The target is a mitochondrial transcription termination factor (mTERF) from the plant order Lamiales, possibly just one domain of the protein.

Target sequence: MANQPSIMLIGTEKLASYIDRAAEMGFDRSKVTFIQAIQVFAGMSESTLKRKMEVYGRCGWSESDIYSAFSKYPFCMKFSEKKIMATMDFFVSDCGCEPAAIARNPALLALNLDRRMKPRYLVARVLKEKGLLTKNISLLNIMSKSEEKFLKRYVVYYEEDVPELLDIYIGKLSISEMGFRQQVISK

The site is a mostly helical surface where hydrophobic side chains sit among charged ones, and the binder is a 118-residue nanobody.

Starting nanobody: EVQLVESGGGLVQPGGSLRLSCAASGYTSSILLAGWYRQAPGKGREFVAAITLKGRTSYADSVKGRFTISRDNSKNTVYLQMNSLRAEDTAVYYCAATFLDSPEYAYWGQGTQVTVSS

This is the structural model for those sequences.
Amino acid sequence: MANQPSIMLIGTEKLASYIDRAAEMGFDRSKVTFIQAIQVFAGMSESTLKRKMEVYGRCGWSESDIYSAFSKYPFCMKFSEKKIMATMDFFVSDCGCEPAAIARNPALLALNLDRRMKPRYLVARVLKEKGLLTKNISLLNIMSKSEEKFLKRYVVYYEEDVPELLDIYIGKLSISEMGFRQQVISK
Amino acid sequence: EVQLVESGGGLVQPGGSLRLSCAASGYTSSILLAGWYRQAPGKGREFVAAITLKGRTSYADSVKGRFTISRDNSKNTVYLQMNSLRAEDTAVYYCAATFLDSPEYAYWGQGTQVTVSS
């Protein structure tokens, strides 16, 4: 004998399904990422979430990379497809980062592309070309700093050695205006 | 809570001068980087000038030679001296700053209107 489900239980059934889905994916119930995963499931359809995962896959993430990034930063699935593609293309194609390295630190995807990622990359590249960075310092480590730490360590600290750094960081100079051509890269 | 308060805007004739001030209120450390941005009606916010803790400055090409950014460390205040004003300098001027030992984002003021007209 089947009972009709109550209309009052329709909302609780959806919440329960989101909880079950987060648990099946291995989210730790004691961590905020569990609630964030539920918020992602409630805020977008399964087909939309699948499409977001496929976009990251086309940007070079394996299935395990996608799940690892989602487990660490569920809100990476809430960015627009345009932002995902532009940001991943910048890190992989322009910066030369491995896609998997980005998946291990997916909070990097929250940075503004034009106001933070690109200016930070240009500063780091100029410092590296002038031999002012140790070779052990990774680009992703530099890019992941808080704004205060980045400015202090890489812009203000070197401003006497490289007077153009402030102009680069605030967007007055581009890669083309700085003469980054074949001869700069030849070494 | 840290707040940035701009002052010194107003109406001025072409060729005139204004001095804008940006004061930090609340408990804060020294300004690591501060700048002025402006937004004319119907346009995006554009860079005007910046100054670092060590005094390195940068200016937009359109204001270089006419505007001077400076700071008073004892008052934690940043100034923009605007000389030889032109009609195209008409905009809302915003102050922005990043402070030492603050992991937070840059702070923005609410803006002050500068109008250059006959």

Numbering runs sequentially along each chain, with no antibody scheme. All structures and binding outcomes here are computed predictions, not measurements.

In the starting model, the nanobody's CDR1 lies against target Leu151 and its neighbours, CDR2 covers Val156, Glu159, Leu166 and Asp167, and CDR3 meets Glu148 and Lys152. Each design is made from, and compared with, the template, meaning the best sequence so far. Mutations always refer to the nanobody.

## Design 1: position 53

Leu53Ile is predicted to be beneficial. This CDR2 leucine has no steady contact with the target, whereas isoleucine grazes target Val156. So light a touch explains little, though the β-branched side chain may also steady the loop. This design becomes the template.

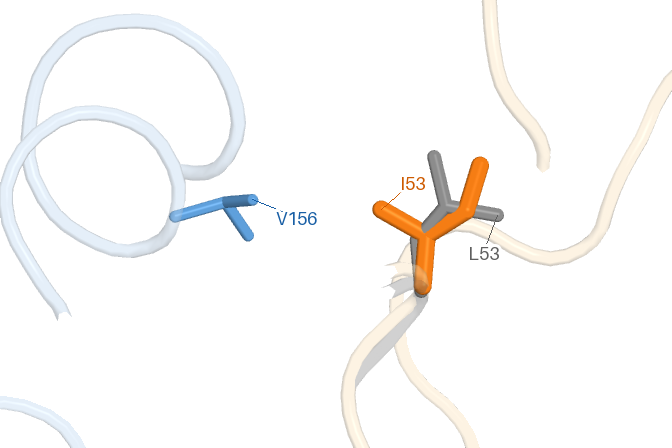
Leu53Ile beside target Val156, with the old side chain gray, the new one orange and target residues blue. Dashes in these pictures mark polar contacts in a single prediction; the discussion ignores those that don't recur across predictions.

## Design 2: CDR1 and CDR2

Leu32Phe/Leu33Phe/Thr52Asp/Arg56His is expected to hurt badly, and the nanobody can no longer be placed reliably. In the template, both leucines rest on target Leu151, Thr52 hydrogen-bonds to target Glu159, and Arg56 lies along that glutamate and Leu166. Adding an acid and removing a positive charge near Glu159 could be repulsive, but the bulkier rings may also contribute.

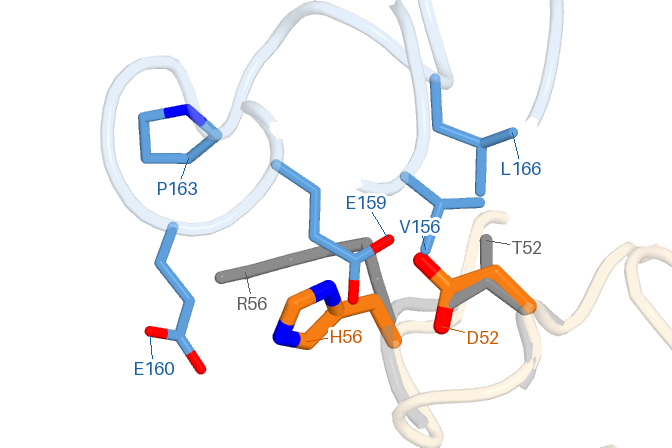
Arg56His and Thr52Asp overlaid on the template's pose, near target Val156, Glu159 and Leu166.

## Design 3: position 100

The calculation disfavors Leu100Ile. Leucine in CDR3 leans on target Lys152, while isoleucine only brushes Lys152 and Glu148. Branching closer to the backbone probably fits less well against the lysine. The template keeps leucine.

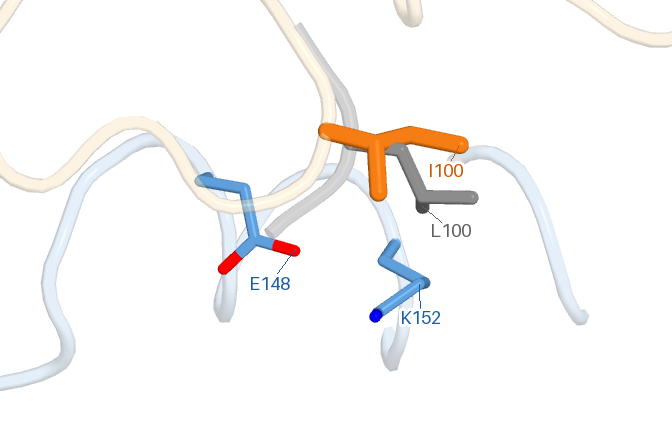
Leu100Ile with target Glu148 and Lys152.

## Design 4: CDR2 and CDR3

Lys54Ile/Ser58Arg/Thr98His/Tyr105Gln is predicted to destabilize the complex severely, leaving no dependable binding geometry. Template Lys54 hydrogen-bonds to the backbone of target Val156, and Ser58 to target Asp167. Thr98 sits against target Glu148 and Leu151, and Tyr105 against Glu147. Isoleucine cannot make the lysine's bond, and arginine may be too long for the serine's place, but no single mutation can be blamed.

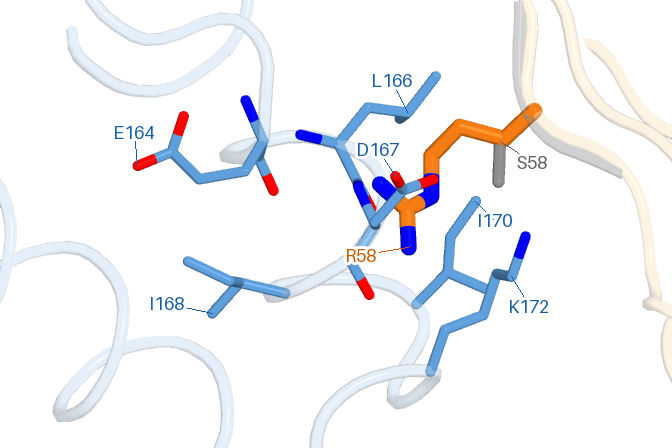
Ser58Arg overlaid on the template's pose, near target Leu166, Asp167, Ile170 and Lys172.

## Design 5: position 100

Leu100Phe is expected to reduce affinity sharply. Phenylalanine still lies against target Lys152, as leucine does, so the contacts do not explain the loss. Together with the isoleucine result, it suggests that side-chain shape matters here, beyond simple hydrophobicity.

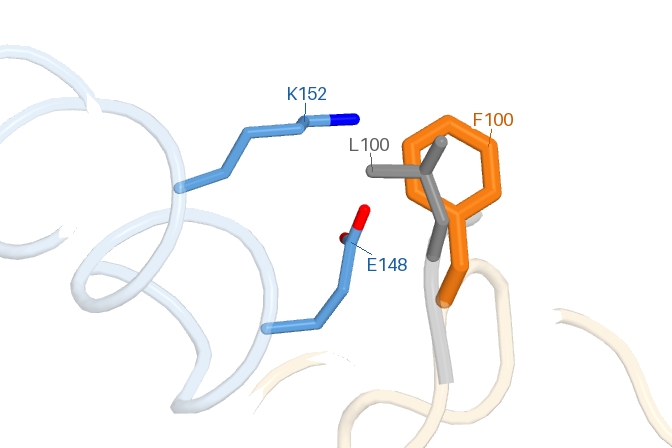
Leu100Phe with target Glu148 and Lys152.

## Design 6: all three CDRs

Leu32Tyr/Gly55Tyr/Leu100Ile/Tyr105Ile is strongly disfavored by the calculation, which finds no convincing arrangement for the pair. Template Leu32 nestles among target Glu148, Leu151, Lys152 and Val156, and Gly55 skims Glu159. Tyrosine could crowd either place. The substitutions at 100 and 105 also alter the side chains facing target Lys152 and Glu147, so the cause is unresolved.

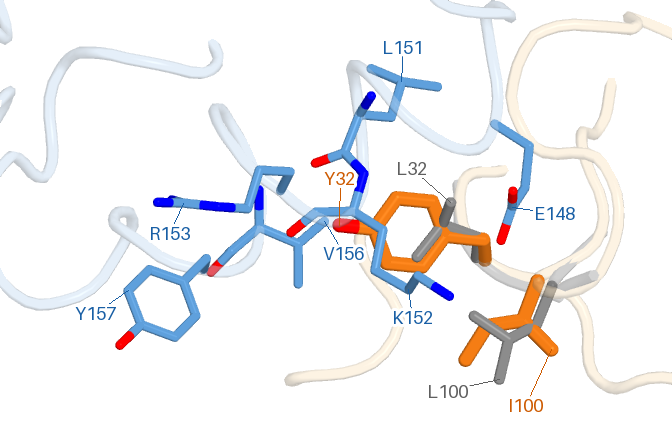
Leu32Tyr and Leu100Ile overlaid on the template's pose, near target Glu148, Leu151, Lys152 and Val156.

## Design 7: all three CDRs

For Leu32Asn/Tyr59Val/Leu100Trp/Tyr105Phe, the prediction is highly deleterious, and the binding mode becomes uncertain. Asparagine puts a polar group where leucine covers target Leu151 and Val156. Tryptophan adds bulk beside target Lys152, where phenylalanine already fares poorly. Tyr59 bonds to target Lys172 through its backbone and residue 105 keeps a ring, so those mutations are less obvious suspects, though neither is cleared.

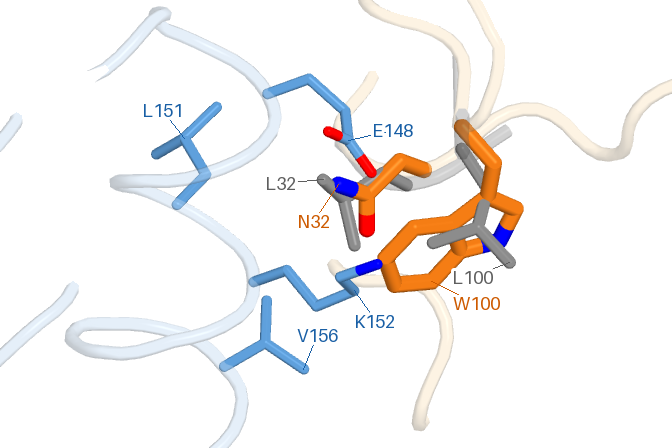
Leu32Asn and Leu100Trp overlaid on the template's pose, near target Glu148, Leu151, Lys152 and Val156.

## Design 8: position 98

Thr98Val is predicted to be neutral. Valine has nearly the same shape as threonine and keeps its contacts with target Glu148 and Leu151, which suggests that the hydroxyl is dispensable. With no clear gain, the template retains threonine.

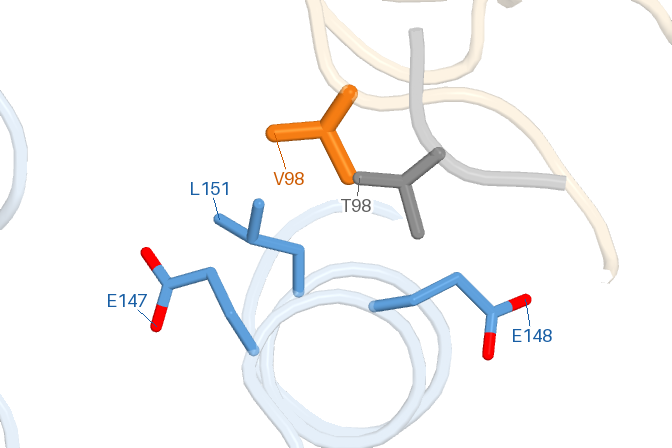
Thr98Val with target Glu147, Glu148 and Leu151.

## Design 9: all three CDRs

Leu32Ile/Tyr59Phe/Leu100Ile/Asp101Gly is expected to leave affinity about the same. Ile32 holds on to target Leu151, Lys152 and Val156 but loses Glu148, and Phe59 preserves the backbone hydrogen bond to target Lys172, which framework Phe47 now also contacts. Ile100 and Gly101 only graze target Glu148.

Removing Asp101 costs a salt bridge to target Lys152 and a backbone hydrogen bond to Glu148, but also takes a negative charge away from that glutamate. Gains and losses may cancel. The template is unchanged.

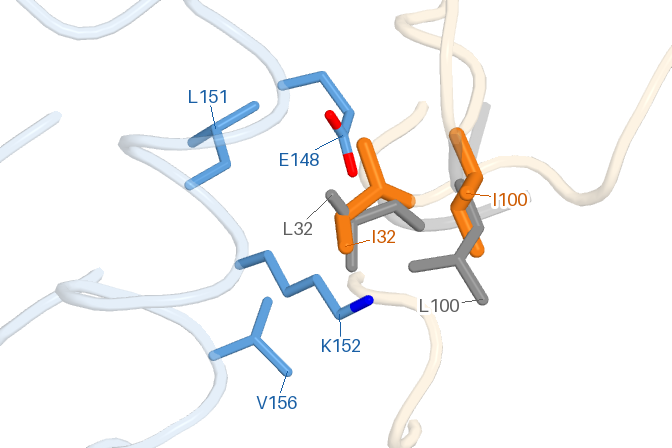
Leu32Ile and Leu100Ile with target Glu148, Leu151, Lys152 and Val156.

## Design 10: all three CDRs

Leu33Thr/Gly55His/Tyr59Lys/Phe99Trp is expected to hurt considerably, with no trustworthy model of the complex. Threonine offers target Leu151 less hydrophobic surface than Leu33 does, and Lys59 could bring a like charge near target Lys172. Gly55 and Phe99, which lightly touch target Glu159 and Glu148 respectively, both grow larger. Any of these could contribute.

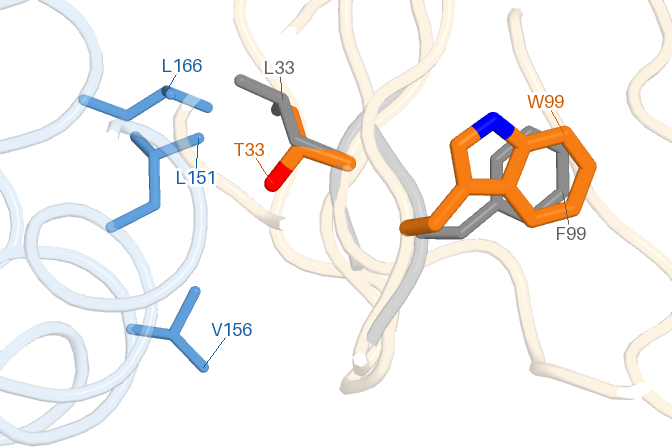
Leu33Thr and Phe99Trp overlaid on the template's pose, near target Leu151, Val156 and Leu166.

## Design 11: position 58

Ser58Asp is predicted to destabilize the complex greatly, enough on its own to leave the nanobody without a well-defined position. Serine fits against target Leu166 and hydrogen-bonds to Asp167. Aspartate probably replaces that bond with repulsion between carboxylates, while pressing a charge against the leucine.

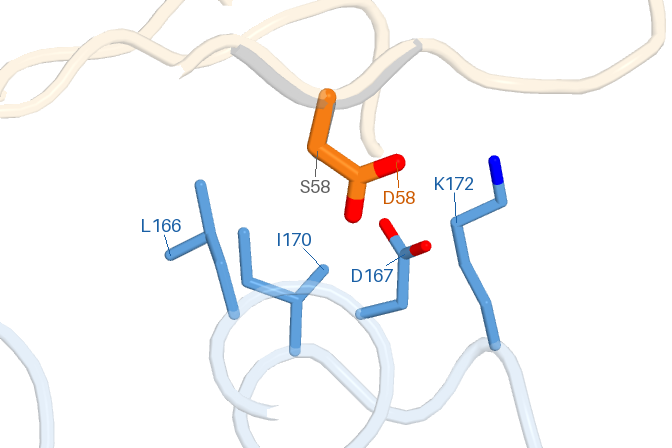
Ser58Asp overlaid on the template's pose, near target Leu166, Asp167, Ile170 and Lys172.

## Design 12: all three CDRs

The calculation heavily disfavors Leu33Asp/Ala50Pro/Arg56Ser/Leu100Ile and yields no reliable placement. Aspartate is a poor chemical match for target Leu151, and serine lacks the arginine's reach to target Glu159 and Leu166. Proline may distort the strand where Ala50 skims target Leu166 and Ile170. These effects cannot be separated from each other or from the change beside target Lys152.

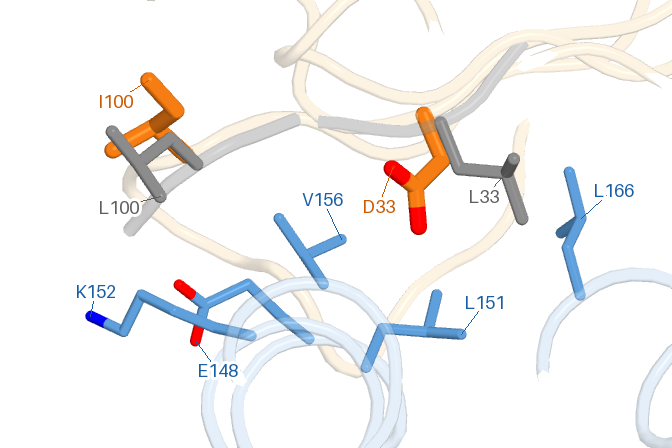
Leu100Ile and Leu33Asp overlaid on the template's pose, near target Glu148, Leu151, Lys152, Val156 and Leu166.

## Design 13: position 105

Tyr105Glu is expected to reduce affinity drastically, and the modelled binding mode becomes unreliable. The CDR3 tyrosine rests on target Glu147, so a glutamate here would probably face a like charge. Losing the ring's contact surface may add to the cost.

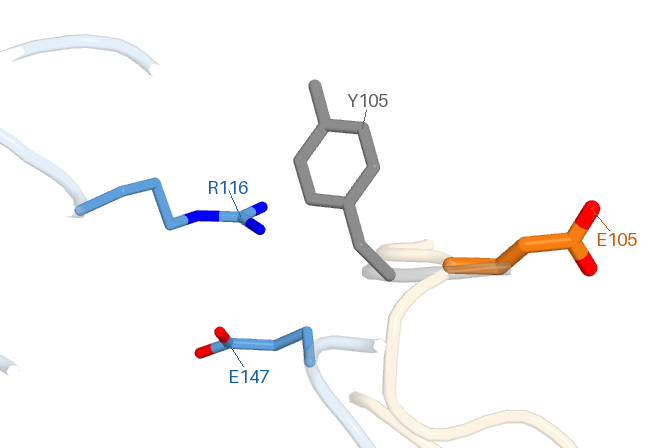
Tyr105Glu overlaid on the template's pose, near target Arg116 and Glu147.

## Design 14: CDR3

Leu100Ile/Ser102Met/Tyr105Pro/Ala106Glu is expected to enhance affinity. Ala106 has no steady target contact, but Glu106 forms salt bridges with Arg115 and Arg116 in a target loop. Pro105 takes over the tyrosine's contact with target Glu147, so an aromatic ring is not essential in this setting. Ile100 only brushes target Glu148 and Lys152, and Met102 loses the serine's faint contact with Glu148.

The new salt bridges are the likeliest source of the gain, perhaps helped by proline stiffening the loop, but no design isolates either. All four mutations enter the template, including Leu100Ile, which is disfavored alone.

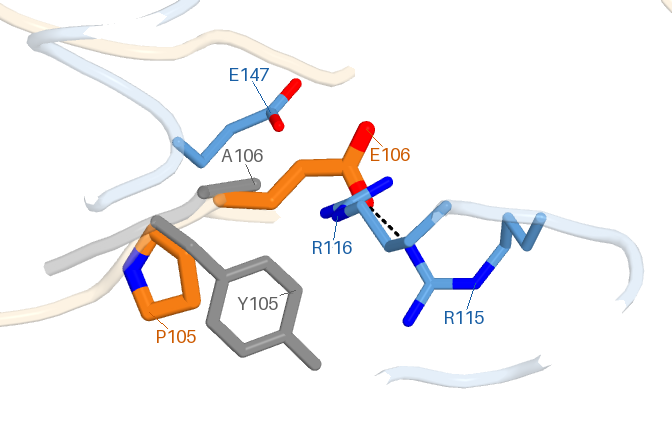
Tyr105Pro and Ala106Glu with target Arg115, Arg116 and Glu147.

## Design 15: CDR1 and CDR2

Against the updated template, Leu33Asp/Lys54Ser/Arg56Lys/Ser58Asn is predicted to be very deleterious, with no credible docked structure. A charge again replaces the leucine facing target Leu151, and serine shortens the side chain lying along target Val156 and Glu159. Lys56 keeps the charge but not the shape of the arginine spanning target Glu159, Pro163 and Leu166, while Asn58 may disturb the bond to target Asp167. Their individual shares are unknown.

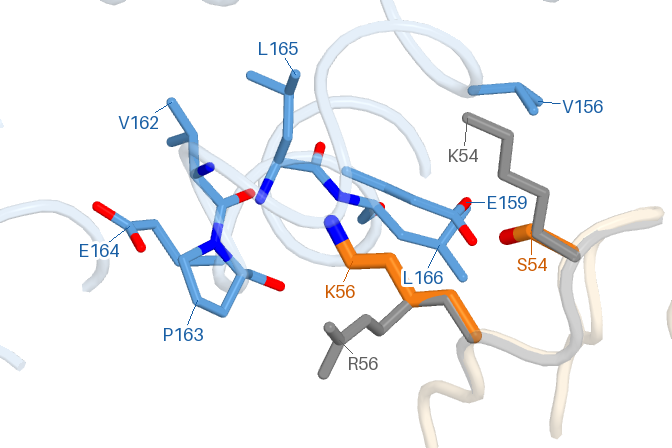
Arg56Lys and Lys54Ser overlaid on the template's pose, near target Val156, Glu159, Pro163 and Leu166.

## What the predictions favor

Design 14 is the best overall, carrying Leu53Ile/Leu100Ile/Ser102Met/Tyr105Pro/Ala106Glu. The calculation favors it by a wide margin over the start, with moderate confidence in its interface.

Final nanobody: EVQLVESGGGLVQPGGSLRLSCAASGYTSSILLAGWYRQAPGKGREFVAAITIKGRTSYADSVKGRFTISRDNSKNTVYLQMNSLRAEDTAVYYCAATFIDMPEPEYWGQGTQVTVSS

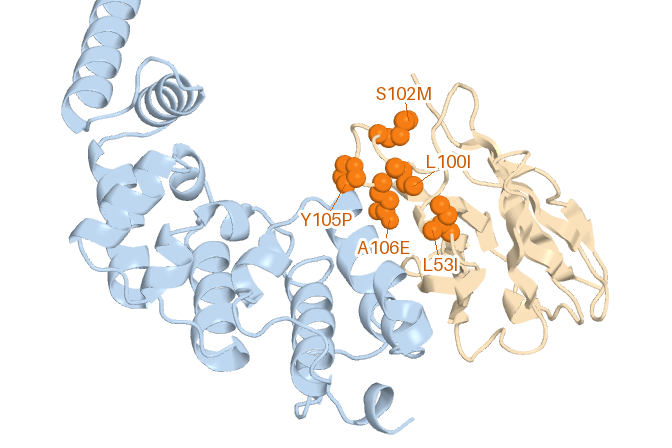
The final complex, with the target pale blue, the nanobody pale orange and side chains that differ from the start as orange spheres.

The predictions favor aliphatic side chains at nanobody positions 32 and 33 over the target's Leu151 patch, and threonine or valine at 98. Phe47 and Ala50 cover target Ile170, while the backbone of residue 59 bonds to target Lys172. In CDR2, the favored designs have Ile53, small hydroxyl side chains at 52 and 58 bonding to target Glu159 and Asp167, and the long, basic Lys54 and Arg56 beside Glu159. Much of this rests on modelled contacts and combined mutations.

Acid placement appears especially important. The best design has glutamate at 106, within reach of target Arg115 and Arg116, and an uncharged proline at 105 against Glu147. The clearest things to avoid, judging by the single-mutation predictions, are an acid at 58 or 105, where it would face a target carboxylate, and phenylalanine at 100.